Mutating a helical minibinder against a YbaB/EbfC family protein

The starting design, a 92-residue minibinder, laid its first and third helices against a largely hydrophobic surface of a YbaB/EbfC family DNA-binding protein from a Planctomycetota bacterium. All structures and outcomes here were computed rather than measured.

Target sequence: MFKNLGNIANLVKSIGQLPDRMSRLKQQMESKRICGRACEGDHQVRVEVSGLGLVHEVDISSTLLAPEHKSLVQKLTLDAINHAVTQAKALHVEAIREATHGVELPGLEKILEEMAK

Starting binder sequence: NEEEEEIEEILQYIFTAPVSFSVIADFIPDPRQARAAMKILEDSKHRAKEIEKAISESSDEDDEDAEELKELLEEFEKILEKLIEMLEESLN

Both helices followed the target's N-terminal region from Phe2 to around Met22. Helix 1 also reached target Ile96, Leu105 and Ile111, and its Asp26 formed a salt bridge with target Lys26. Each variant was compared with its parent, the best design up to that point. Mutations and residues belong to the binder unless assigned to the target.

1. The combination F27I, I28V, S59Y and F76M was predicted to be helpful. Ile27 kept three of the phenylalanine's partners, target Met29, Ala95 and Ile96, and joined Val28 against target His92. Tyr59 reached target Phe2, where serine had made no steady contact, and Met76 packed against target Val12, which Phe76 had only grazed. Improved fit at several sites may have contributed, and all four mutations were carried forward.

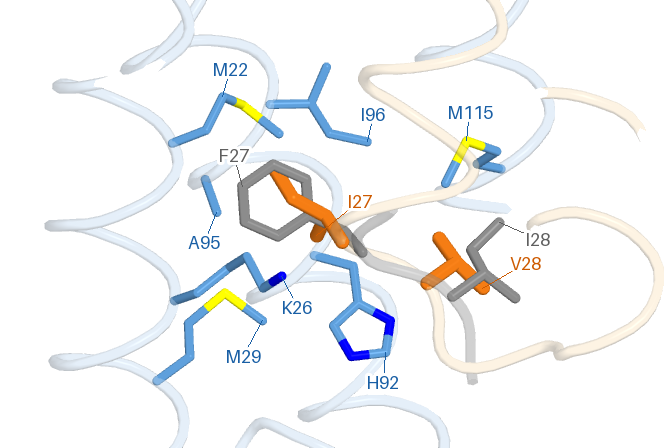
F27I and I28V near target Met29, His92 and Ile96, with old side chains gray, new ones orange and target residues blue. Dashes in these pictures mark polar contacts in a single prediction; some don't hold up in repeat predictions, and the text doesn't count them.

2. F15D, V28Q, L69F and E75Y were predicted to be very harmful. In the parent, Phe15 covered target Leu11, Val12 and Ile15, while Leu69 met target Phe2 and Leu5. The variant could not be placed reliably, so its contacts were unknown, although a charged aspartate would be expected to suit that first nonpolar patch poorly.

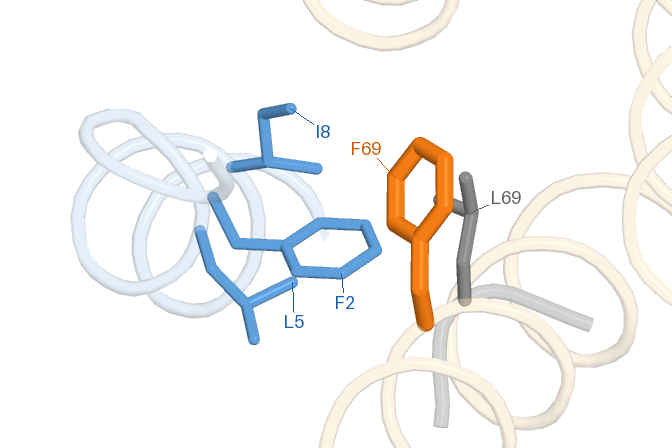
L69F beside target Phe2, Leu5 and Ile8.

3. A variant with S20Y, I27L, E75Q and K82R was predicted to suffer considerable harm. Tyr20 added contacts around target Leu108, and positions 75 and 82 kept their partners. However, Leu27 lost target Met29 and His92, and Val23 and Ile24 also lost contacts. The bulky tyrosine or the differently branched leucine may have unsettled helix 1.

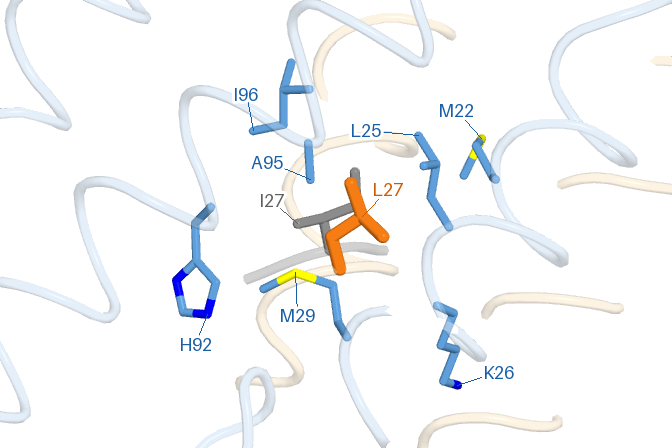
I27L among target Lys26, Met29, His92 and Ile96.

4. Together, Q12E, F15Y, S20A and L83M were predicted to be harmful. Ala20 and Met83 packed more closely on target Leu105 and Pro19, respectively, but Glu12 and Tyr15 only brushed target Leu11, and position 15 lost target Val12. The tyrosine hydroxyl may have been hard to accommodate on this nonpolar surface.

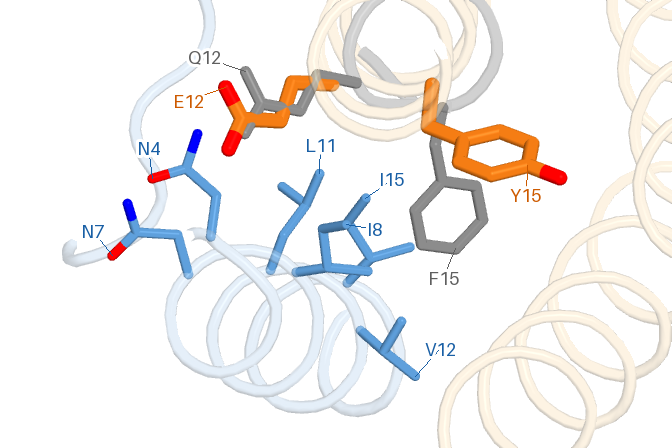
F15Y and Q12E near target Leu11, Val12 and Ile15.

5. The prediction for E68D, L72D, E75D and M76F was strongly harmful. The short aspartates withdrew from target Leu5, Ile8 and Val12, respectively, and Phe76 exchanged target Val12 for Ile15. Helix 3 probably needed the hydrocarbon that leucine, and even the longer stem of glutamate, had supplied.

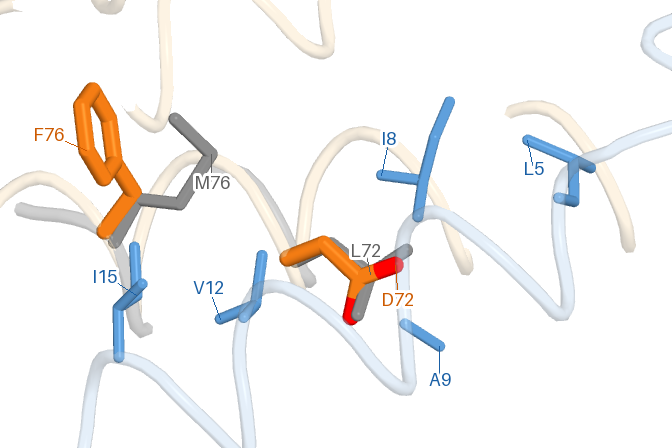
L72D and M76F opposite target Ile8, Ala9, Val12 and Ile15.

6. Combining S20M, D65W, L69G and I79V was predicted to be very harmful. Met20 and Trp65 added contacts, but Gly69 gave up most of the packing on target Phe2 and Leu5, Val79 lost target Val12, and Glu4 released the target's N-terminus. Glycine may have both left a cavity and weakened helix 3.

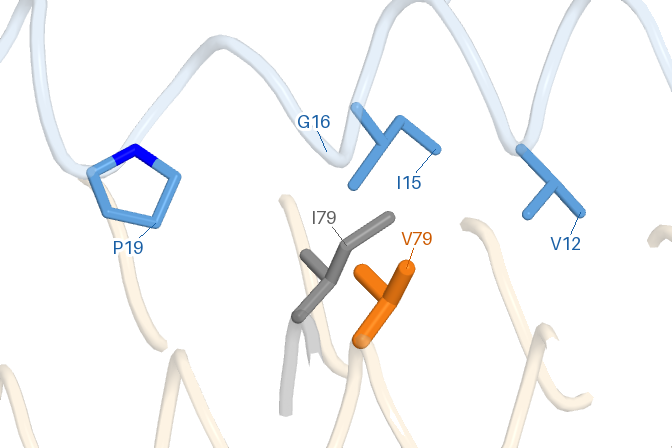
I79V near target Val12, Ile15 and Gly16.

7. N1E, A66L, L69T and M86Y made up a set predicted to be severely harmful. Tyr86 gained a hydrogen bond to the backbone of target Met22 but left target Pro19. Leu66 picked up target Phe2 as Thr69 lost it, and Glu8 lost its hydrogen bonds to the backbone of target Lys3 and Asn4. The gains apparently failed to offset these losses.

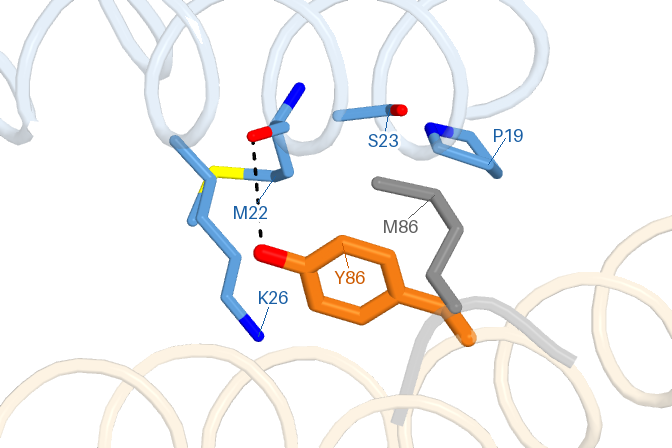
M86Y beside target Pro19, Met22, Ser23 and Lys26.

8. E4D, Q12F, E68K and K82Q were predicted to be harmful. Asp4 retained the hydrogen bond to the backbone of target Met1, positions 68 and 82 kept their partners, and Phe12 added target Asn7 and Ile8. The contacts did not explain the outcome.

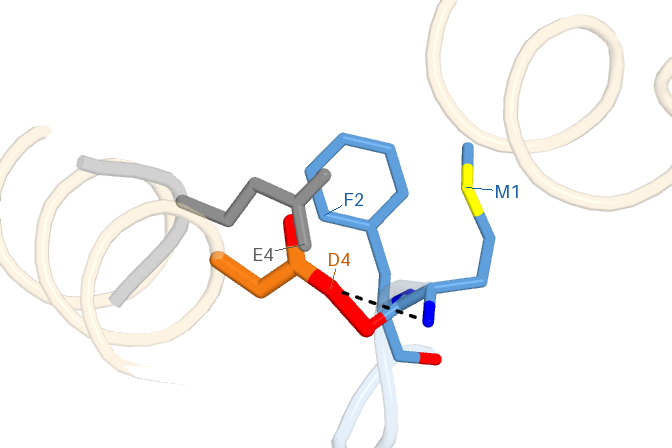
E4D next to target Met1 and Phe2.

9. A harmful effect was predicted for E4R, F15Y, T16S and S90R. Arg4 stayed against target Met1 and Phe2 but lost the backbone hydrogen bond, as expected if glutamate had been its acceptor. Tyr15 made no steady contact and Ser16 left target Leu11, suggesting looser packing along the middle of helix 1.

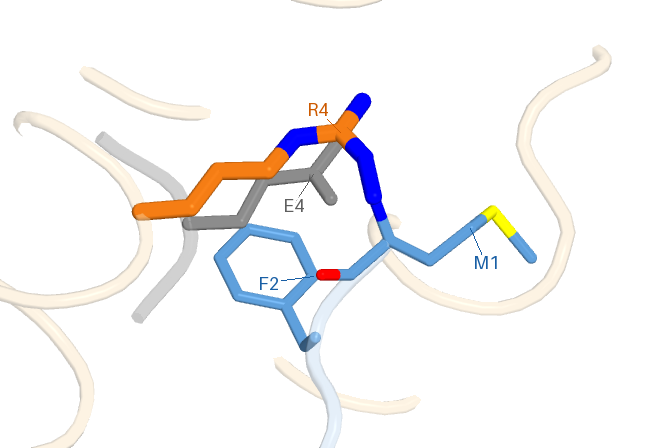
E4R next to target Met1 and Phe2.

10. Together, Q12V, S20G, E61P and L69M were predicted to be helpful. Met69 kept the leucine's contacts with target Phe2 and Leu5 and added target Ile8, while Ile55 came against target Phe2. Val12 and Gly20 only skimmed the target, and Pro61 lay in a loop without steady contact. Methionine's flexible reach was a plausible cause, though it was not tested alone. This variant became the parent.

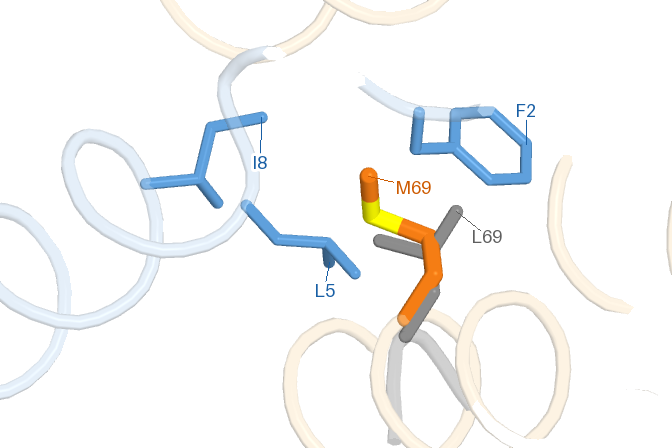
L69M beside target Phe2, Leu5 and Ile8.

11. E4I, V28S, Y59M and I79L were predicted to harm the new parent. Leu79 broadened its packing to target Val12 and Ile15, and Met59 kept target Phe2. Those contacts may have been outweighed by Ile4 losing the hydrogen bond to target Met1 and Ser28 leaving target His92.

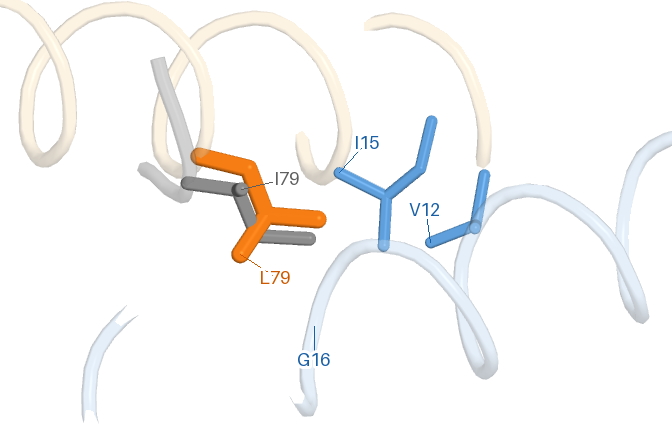
I79L near target Val12, Ile15 and Gly16.

12. With E8R, D63Q, E68D and I79A, the predicted effect was very harmful. Glu8 had hydrogen-bonded to the backbone of target Lys3 and Asn4 and to the latter's side chain, whereas Arg8 merely rested on target Ile8. Asp68 also drew back from target Leu5. A carboxylate probably suited the exposed backbone NH groups near the start of the target helix better than a positive charge did.

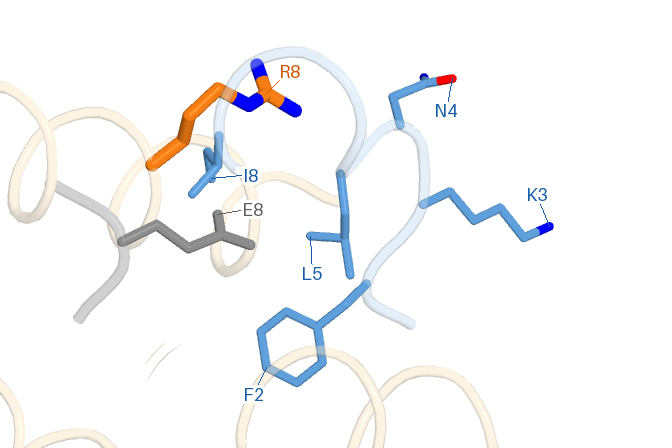
E8R among target Lys3, Asn4 and Ile8.

13. The set E8H, G20Y, D65S and I79M was predicted to be strongly harmful. No dependable binding arrangement emerged, so new contacts could not be assigned. Removing the Glu8 carboxylate and adding bulk beside target Leu105 and Leu108 were both possible causes.

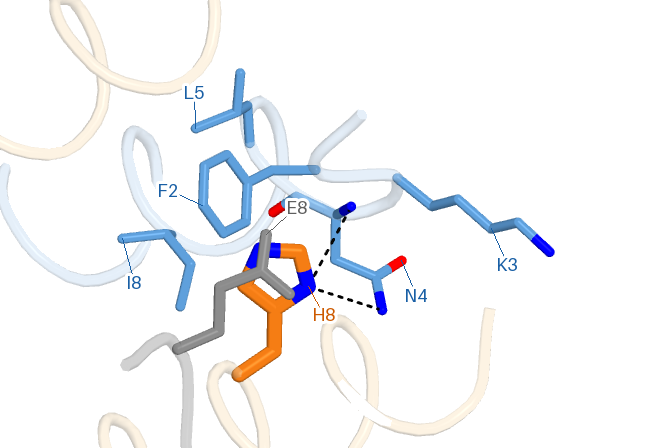
E8H among target Phe2, Lys3 and Asn4.

14. E4Q, I24Y, L72W and S90E were predicted to be harmful. Gln4 preserved the glutamate's contacts, Tyr24 traded target Leu108 for Met115, and Trp72 traded target Ile8 for Lys13. The large rings may have fitted less well than the aliphatic side chains, though contacts gained elsewhere left the explanation uncertain.

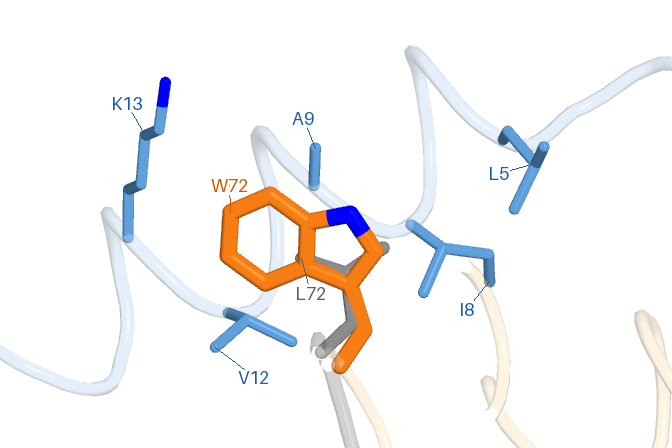
L72W opposite target Ile8, Ala9, Val12 and Lys13.

15. Introducing E4Y, F15M, D65I and K82F was predicted to do substantial harm. Tyr4 and Phe82 had no stable partners, Met15 retained only target Ile15, and Ile65 shifted to target Phe2. Glu8 also lost its bonds to the target backbone. Hydrophobic side chains apparently could not replace the specific fit around the target's N-terminus.

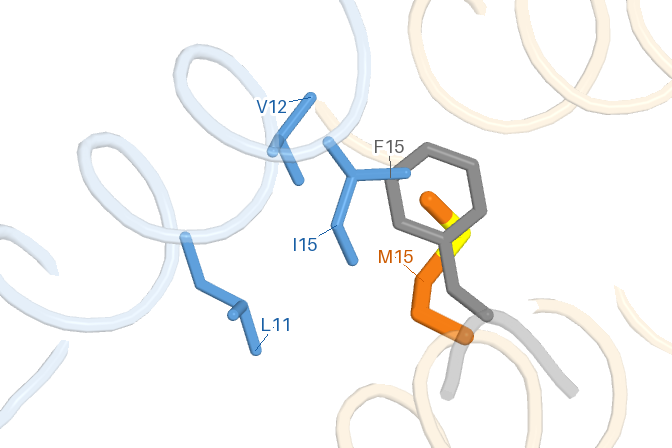
F15M near target Leu11, Val12 and Ile15.

16. For E4Q, E8F, G20I and E75N, the predicted effect was severely harmful. Ile20 packed against target Leu105 and Leu108, but nearby Val19 and Val23 lost contacts, and Asn75 scarcely reached target Val12. Neither Gln4 nor Phe8 hydrogen-bonded to the target. Because Gln4 had kept its bond in variant 14, that loss probably depended on the accompanying mutations.

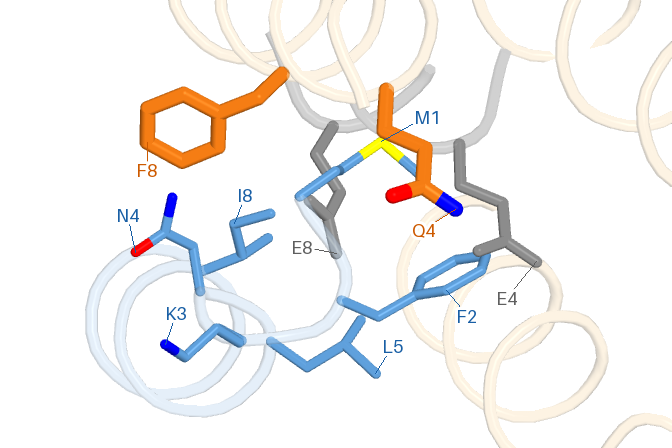
E8F and E4Q near target Met1, Phe2, Lys3 and Asn4.

17. E4I, E8Y, T16V and I24V were predicted to be harmful. Val16 added target Ile15 and Leu105, while Val24 lost target Leu108. Positions 4 and 8 retained some packing but none of their hydrogen bonds, again suggesting that extra nonpolar contact was a poor exchange for them.

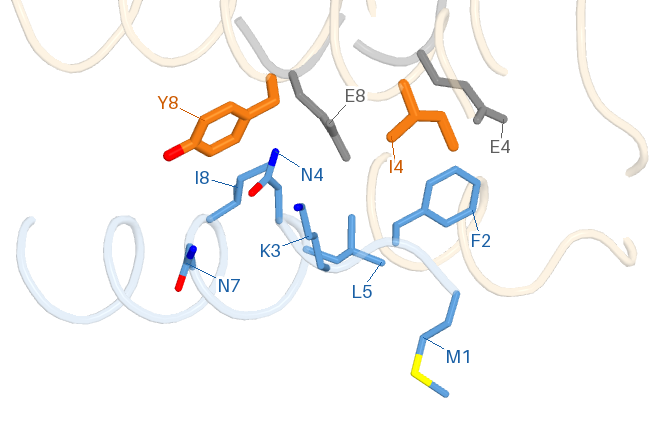
E8Y and E4I near target Met1, Phe2, Asn4 and Ile8.

18. The combination V23L, E75R, I79V and M86T had a harmful predicted effect. Val23 had bridged target Met22, Ile96 and Thr100, whereas Leu23 touched only the first. Thr86 gave up packing on target Pro19, Met22 and Ser23 for a backbone hydrogen bond to target Lys26. Wider contact by Val79 seemingly did not compensate.

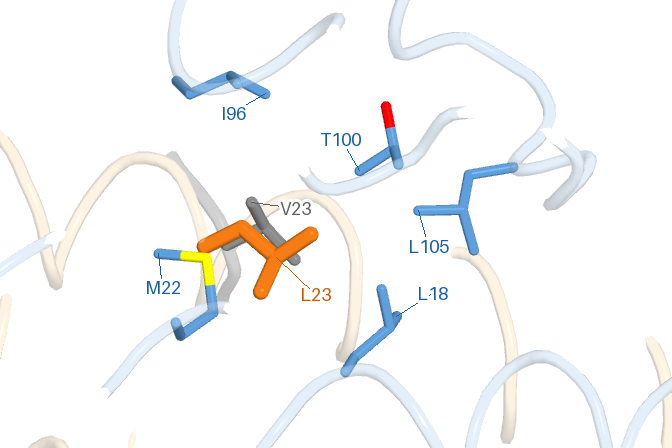
V23L among target Met22, Ile96 and Thr100.

The best design was variant 10, which carried Q12V, S20G, F27I, I28V, S59Y, E61P, L69M and F76M. It was predicted to improve on the starting design, and its interface was modelled with confidence.

Final binder sequence: NEEEEEIEEILVYIFTAPVGFSVIADIVPDPRQARAAMKILEDSKHRAKEIEKAISESYDPDDEDAEEMKELLEEMEKILEKLIEMLEESLN

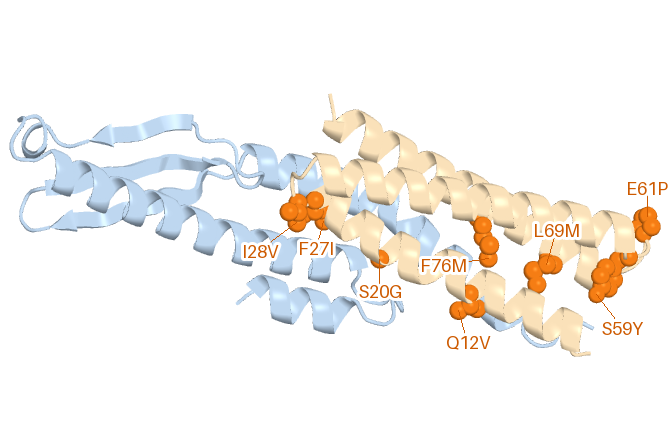
The final complex, with the target pale blue, the binder pale orange and side chains that differ from the start as orange spheres.

The predictions favored a binder that held the target's N-terminus through hydrogen bonds from Glu4 and Glu8 and surrounded target Phe2 with Ile7, Ile55, Tyr59 and Met69. Along the adjoining target helix, they favored an unsubstituted aromatic ring at Phe15 and medium-sized nonpolar side chains at Leu72, Met76 and Ile79. Farther on, the β-branched Val23, Ile24 and Ile27 packed around target Ile96, Met86 covered target Pro19 and Met22, and Asp26 paired with target Lys26. Because mutations came in groups, each preference remained an inference. The predictions disfavored variants that replaced Glu4, Glu8 or Phe15, put short or polar residues at 69 or 72, or added bulk at 20, even when new contacts formed elsewhere.